User: What is the target?

Expert: It is a RelE/ParE family toxin from a type II toxin-antitoxin system in Varibaculum, possibly just one domain of it.

User: The binder is a nanobody, and both chains are numbered sequentially.

Target: MSARYTVSYTRAAYNDLRGISSYISNSLLAPESAKRQTENLREQIRDLDTLPLRYPLVGWEPWRSMGIRRVAAGKYVIFYEVDENQEKVEVIRVVYSGRNLEEITKDLEK

Starting nanobody: QVQLQESGGGLVQPGGSLRLSCAASGSTSSIEVRGWYRQAPGKQRELVAAIMNNGRTYYADSVKGRFTISRDNAKNTVYLQMNSLKPEDTAVYYCTAAGIDARNPYWGQGTQVTVSS

Folding the sequences together gives this model.
Amino acid sequence: MSARYTVSYTRAAYNDLRGISSYISNSLLAPESAKRQTENLREQIRDLDTLPLRYPLVGWEPWRSMGIRRVAAGKYVIFYEVDENQEKVEVIRVVYSGRNLEEITKDLEK
Amino acid sequence: QVQLQESGGGLVQPGGSLRLSCAASGSTSSIEVRGWYRQAPGKQRELVAAIMNNGRTYYADSVKGRFTISRDNAKNTVYLQMNSLKPEDTAVYYCTAAGIDARNPYWGQGTQVTVSS
Repeated sequence: MSARYTVSYTRAAYNDLRGISSYISNSLLAPESAKRQTENLREQIRDLDTLPLRYPLVGWEPWRSMGIRRVAAGKYVIFYEVDENQEKVEVIRVVYSGRNLEEITKDLEK
Repeated sequence: QVQLQESGGGLVQPGGSLRLSCAASGSTSSIEVRGWYRQAPGKQRELVAAIMNNGRTYYADSVKGRFTISRDNAKNTVYLQMNSLKPEDTAVYYCTAAGIDARNPYWGQGTQVTVSS
């Protein structure tokens, strides 16, 4: 059986999710899309409890040498670290992968 | 914009110690990691040590057990304590600061460390 890791968030990652939800809900005026996107992000983060090494390391230093991994979640990237000895995953940040904010509204409506 | 200022380099005998300091100024809210690189003459620049905002550290194998990275958030300063120095530690040491999604870290100007009899 695969190990099941404990998944947690840094304060910064938690605040990233709150900021994503607030921006979509309040600035883009799309509260149902904010709920849907946030729930999708939480589900993908929760799924890191199984086989968390399956996603690649960040491709640049010092993050690669520090063992920080990344996984795409729609238009967002989840950065996380795995402690294999303690069977823990910590989500470091959740950030928007592109810089074109106008595209966010179109994607959320689909 | 972030500006980084190194200090603490110099000449030291093998087995000696030095402490490098790196003070940061400017808009540092996006910085997630601070670190030290070094470059010896004729060699590629290499990562020596790094510290994340959450306190996690990295050390190159060549310095593990001899070097310690630490920080003082009140002074916005990162330190590299270098003990049991060897001639092969001779290099220009650069401090760095970077965000999680940025590929262009900020760099200091460098400080020379020379380990020689």

Where is the site?

Expert: It spans the target's helical residues P62, W63, S65 and M66, loop residues W60, E61 and I68, and strand residues F79, E81, E90, I92, R93 and V95. All structures and outcomes here are computed predictions, untested by experiment.

User: The first trial is E32W in CDR1. Binder E32 lies against target W63 and forms a salt bridge with R93. Does the change make the nanobody stick better?

Expert: No, predicted binding is worse. Tryptophan touches target A12, W63, I92 and R93, but the added surface probably cannot repay the lost charge pairing.

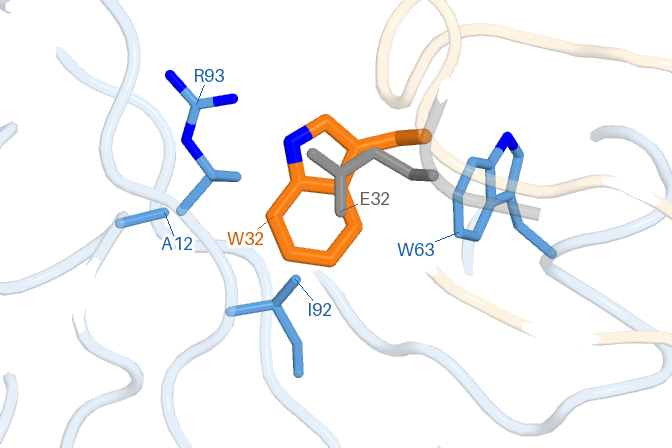
E32W with target A12, W63, I92 and R93, showing the old side chain in gray, the new in orange and the target in blue. Only one of the repeated predictions is pictured each time, with dashes for its possible hydrogen bonds; the text counts only contacts that most of the models share.

User: Next is Y58R/R103Q. Binder Y58 in CDR2 rests on target S65 and M66, and R103 in CDR3 on target W60. What happens to binding?

Expert: Predicted binding decreases. R58 hydrogen-bonds to the target's S65 backbone and still meets M66, while Q103 stays on W60. Losing the ring may be costly, but either change could be responsible.

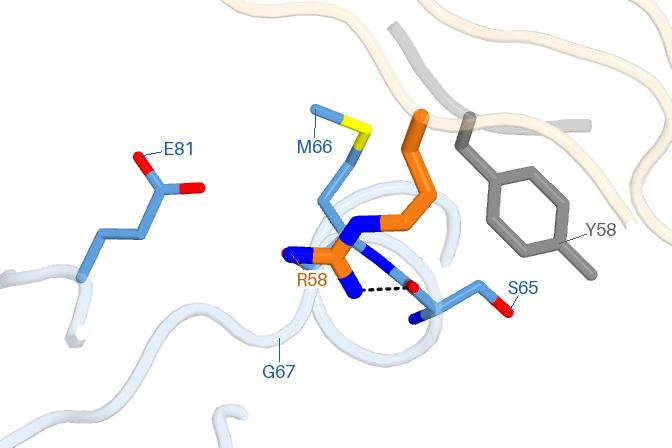
Y58R with target S65, M66 and E81.

User: Binder R56 forms salt bridges with target E81 and E90. If I introduce R56T/Y58K, again replacing the tyrosine, does binding go down?

Expert: Yes, it is predicted to drop. T56 touches target M66 and hydrogen-bonds to E81, while K58 keeps M66 but loses S65. Both the salt bridges and the ring are gone, so the cause is ambiguous.

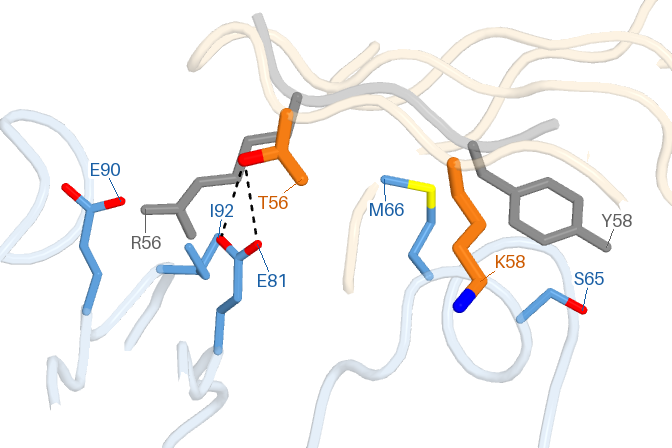
R56T/Y58K with target S65, M66, E81 and E90.

User: True or false: Y58N alone, replacing the ring on target S65 and M66, makes a weaker binder.

Expert: True, it is predicted to be far weaker. N58 hydrogen-bonds to the target's S65 backbone and touches M66, but a small amide probably covers that methionine poorly. Binder R56 also loses its bridge to target E90.

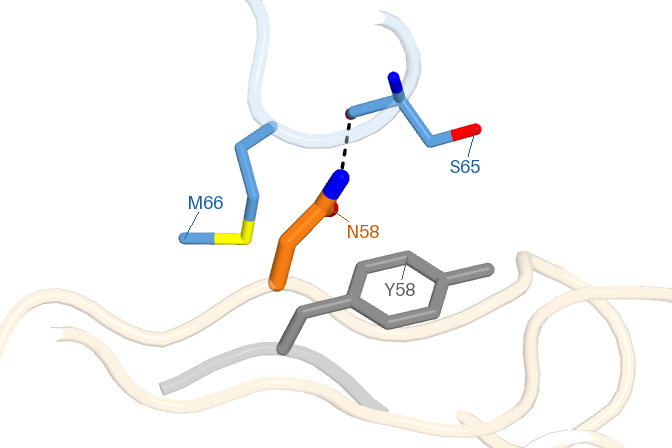
Y58N with target S65 and M66.

User: Consider I100D/R103P. Binder I100 nestles against target W63, F79 and R93, and R103 against W60. Does this raise, lower or preserve binding?

Expert: It lowers predicted binding sharply, and the nanobody cannot be placed reliably. Aspartate may be costly to bury among aromatic rings, and proline may distort CDR3, but these are guesses.

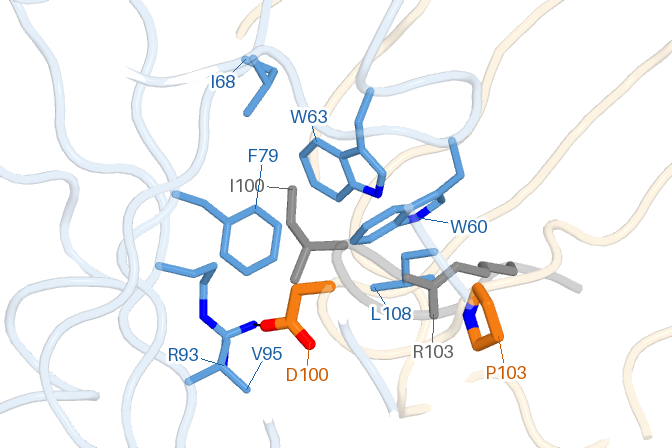
I100D/R103P with target W60, W63, F79 and R93.

User: Binder V33 in CDR1 touches target P62 and W63. Does V33A compromise binding?

Expert: No, it is a predicted improvement and becomes the working design. A33 keeps only target W63, and the smaller side chain may relieve crowding. Binder A98 reaches target P62 and R56 loses E90, but both shifts also occur in weaker variants.

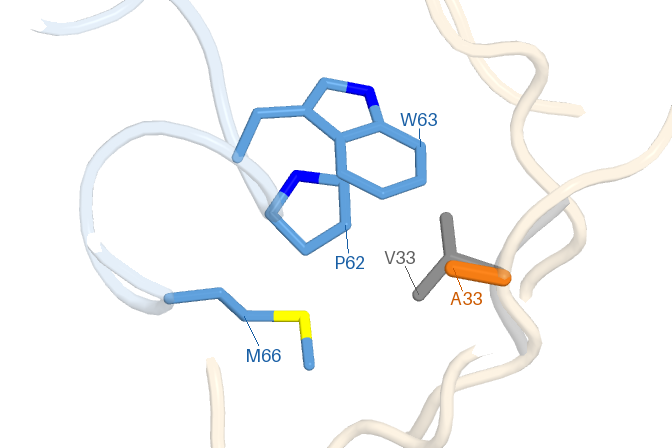
V33A with target P62, W63 and M66.

User: Does A33I/A98P make it stick better? Those binder alanines touch target W63 and P62, respectively.

Expert: No, modelled binding worsens. I33 meets target P62, W63 and M66, and P98 meets W63. However, binder E32 loses its salt bridge to R93, and both E32 and M52 leave W63. Added bulk or a stiffer CDR3 may displace these neighbors.

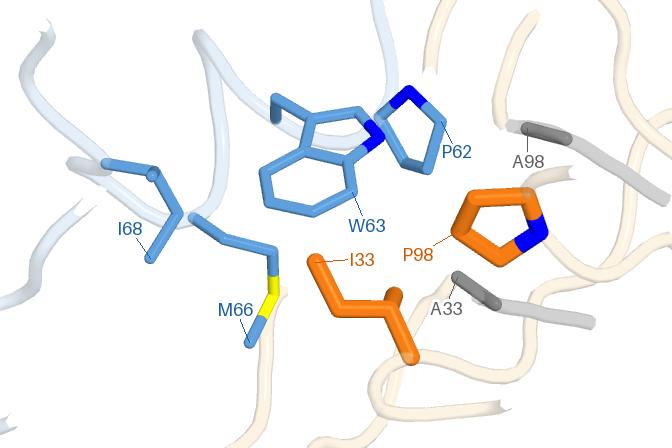
A33I/A98P with target P62, W63 and M66.

User: Next is Y58F, removing the hydroxyl from the ring on target S65 and M66. What happens?

Expert: Predicted binding stays put, and the change is not kept. F58 holds the same contacts. Set beside Y58N, this suggests the ring matters and the hydroxyl is dispensable.

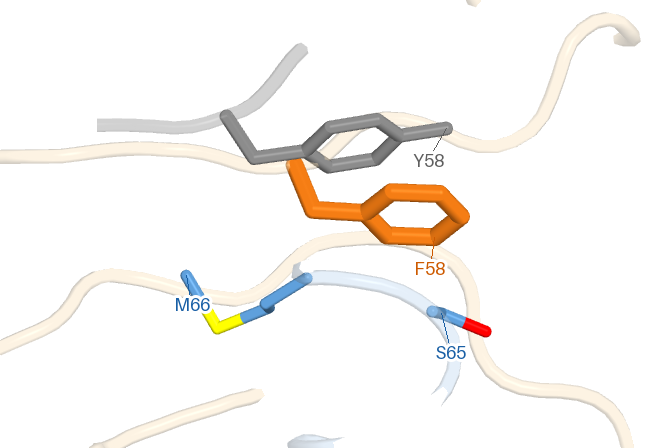
Y58F with target S65 and M66.

User: In CDR2, binder M52 touches target W63, M66, I68 and I92, and N54 hydrogen-bonds to E81 and E90. With M52V/N54Y, does binding go down?

Expert: Yes, it drops in the prediction. V52 no longer reaches target I68 or I92. Y54 touches I92 and bonds to E81, but loses E90. A less filled hydrophobic patch or the missing hydrogen bond could explain it.

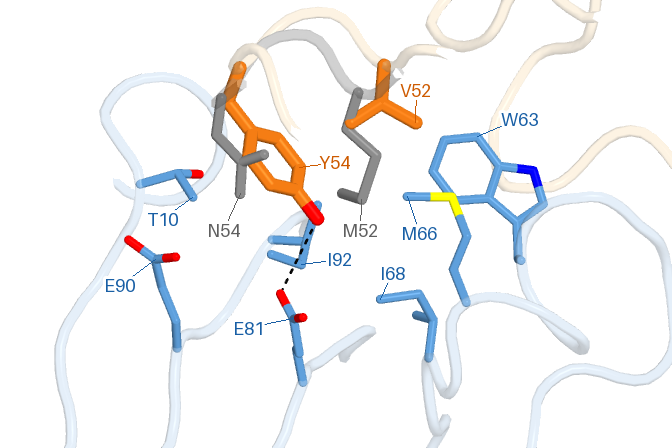
M52V/N54Y with target W63, M66, I68, E81, E90 and I92.

User: True or false: E32D/I51K weakens binding. Binder E32 touches target W63 and pairs with R93, while I51 makes no consistent target contact.

Expert: False, it is predicted to bind more strongly and becomes the working design. D32 keeps both partners, K51 has no stable target contact either, and binder I100 gains target I92. The shorter acid may fit better, but neither change is tested alone.

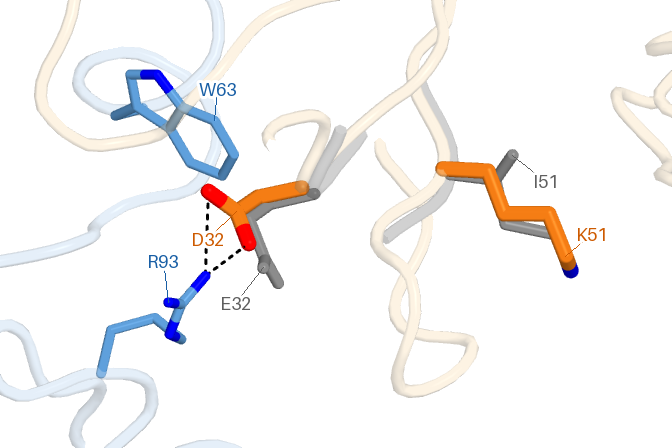
E32D/I51K with target W63 and R93.

User: Consider R56N/G99R. Binder R56 now pairs only with target E81, and G99 grazes W63. Does this raise, lower or preserve binding?

Expert: It raises predicted binding, and both changes join the working design. N56 hydrogen-bonds to target E81, so a salt bridge seems unnecessary there. R99 only brushes W63, while binder L47 gains target E61 and A98 gains W63. These small shifts do not clearly explain the improvement.

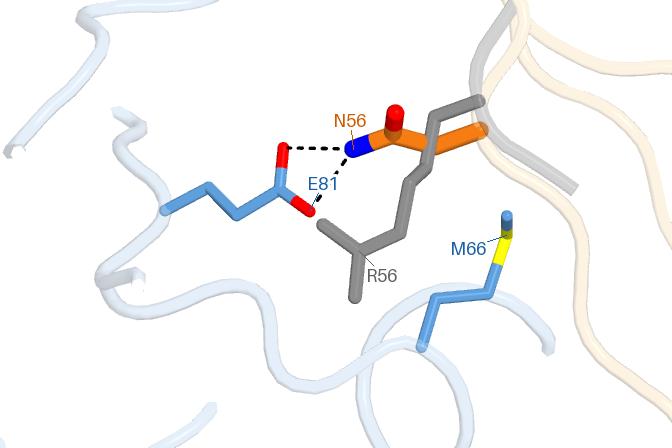
R56N with target M66 and E81.

User: Binder D101 touches target V95, and R103 touches W60. Does D101L/R103Y compromise binding relative to the working design?

Expert: Yes, the prediction says it does. Binder L101 adds target F79 and Y103 adds T105, while binder L47 loses E61. The contacts offer no clear reason, but extra hydrophobic surface here does not pay off.

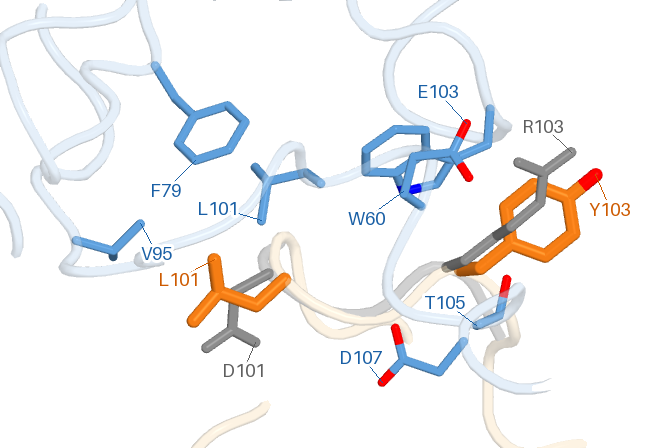
D101L/R103Y with target W60, F79, V95 and T105.

User: Does A33W/A102L make it stick better? Binder A33 touches target W63, and the backbone of A102 hydrogen-bonds to W60.

Expert: No, predicted binding is far worse. W33 spreads over target P62, W63 and M66, while L102 lacks the hydrogen bond and only skims the target. Binder L47 and A50 lose their contacts, suggesting the added bulk wedges the surfaces apart.

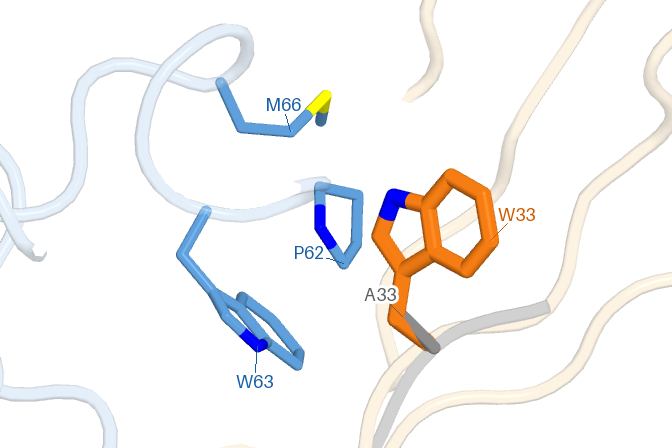
A33W with target P62, W63 and M66.

User: Next is A98Y/I100M. Binder A98 touches target P62 and W63, and I100 touches W63, F79 and R93. What happens?

Expert: Computed binding stays about level, so neither is kept. Y98 retains its partners and M100 adds target I68 and I92, but binder A102 loses its bond to W60. Gains and losses may cancel.

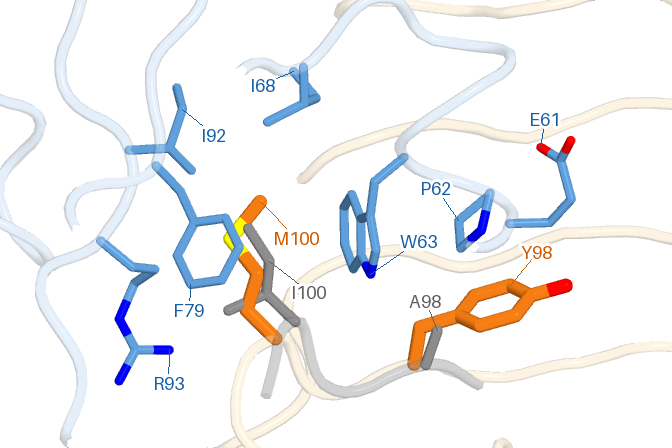
A98Y/I100M with target P62, W63, I68, F79, I92 and R93.

User: If I introduce A33G/R103T, shrinking the binder residues on target W63 and W60, does binding go down?

Expert: No, it is predicted to hold steady, and the working design stands. G33 only grazes target W63, T103 stays on W60, and binder R99 gains a backbone hydrogen bond to W63. Neither original side chain seems essential.

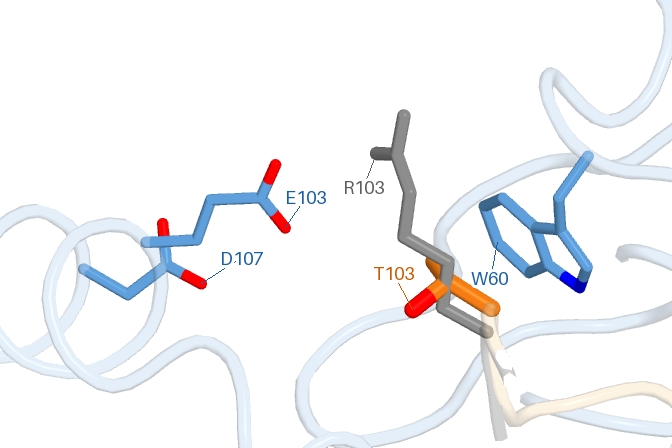
R103T with target W60, E103 and D107.

User: True or false: A50L/I100Q weakens binding. Binder A50 sits against target M66, and I100 against W63, F79 and R93.

Expert: True, predicted binding is much weaker, with no dependable arrangement for the complex. Leucine may crowd target M66, or glutamine may be too polar for the aromatic patch, as aspartate may be.

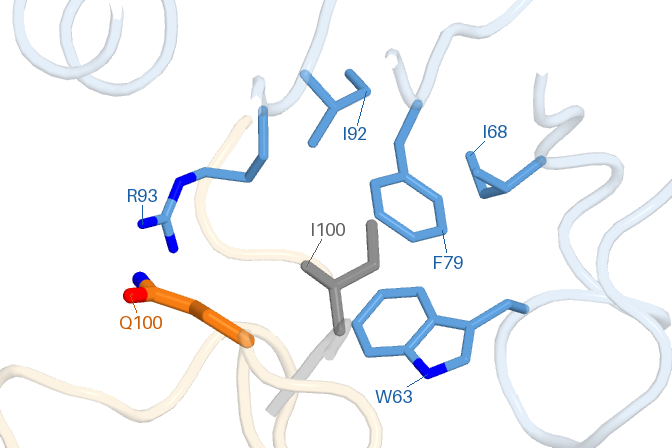
I100Q laid onto the earlier design's pose, with target W63, I68, F79, I92 and R93.

User: Consider A102S, where the binder's backbone bonds to target W60. Does it raise, lower or preserve binding?

Expert: It preserves predicted binding and is not kept. The bond survives, presumably because it uses the backbone and serine is still small.

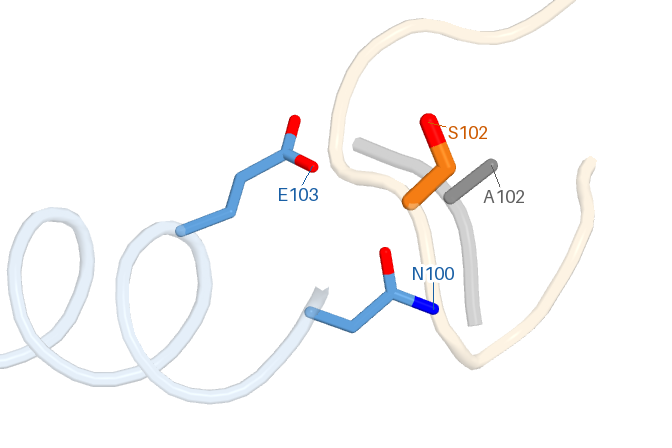
A102S with target N100 and E103.

User: Which design is best overall?

Expert: The one carrying E32D/V33A/I51K/R56N/G99R. It is predicted to bind far better than the start, with a confidently modelled interface.

Final nanobody: QVQLQESGGGLVQPGGSLRLSCAASGSTSSIDARGWYRQAPGKQRELVAAKMNNGNTYYADSVKGRFTISRDNAKNTVYLQMNSLKPEDTAVYYCTAARIDARNPYWGQGTQVTVSS

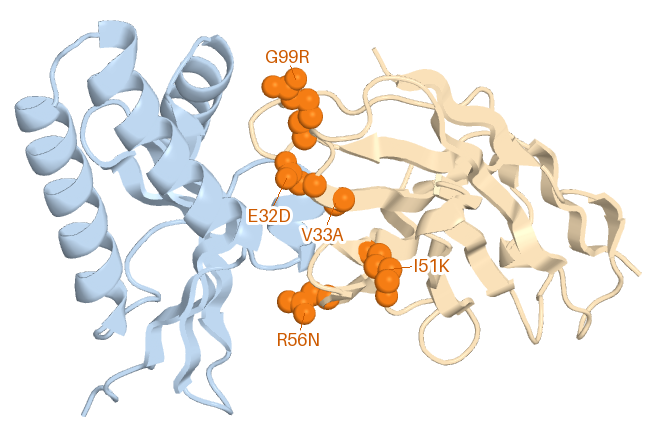
The final complex, with the target pale blue, the binder pale orange and the changed side chains as orange spheres.

User: What does this target want from a binder?

Expert: The predictions favor close hydrophobic cover around target W63 and M66. That means an aromatic ring at binder position 58, a small residue at 33, and probably methionine at 52 and isoleucine or methionine at 100.

Around that core, they favor an acid at binder position 32 facing target R93, asparagines at 54 and 56 facing E90 and E81, and a small residue at 102 whose backbone can bond to W60. Binder position 103 appears more tolerant. The binder's K51 and R99 arrive with predicted gains, but their own contributions are unknown.

The predictions argue against losing the acid at 32 or the ring at 58. Bulk at 33, 50 or 102 and polar residues at 100 also look risky, though that evidence comes mostly from paired changes. Touching more of the target is not enough to improve predicted binding.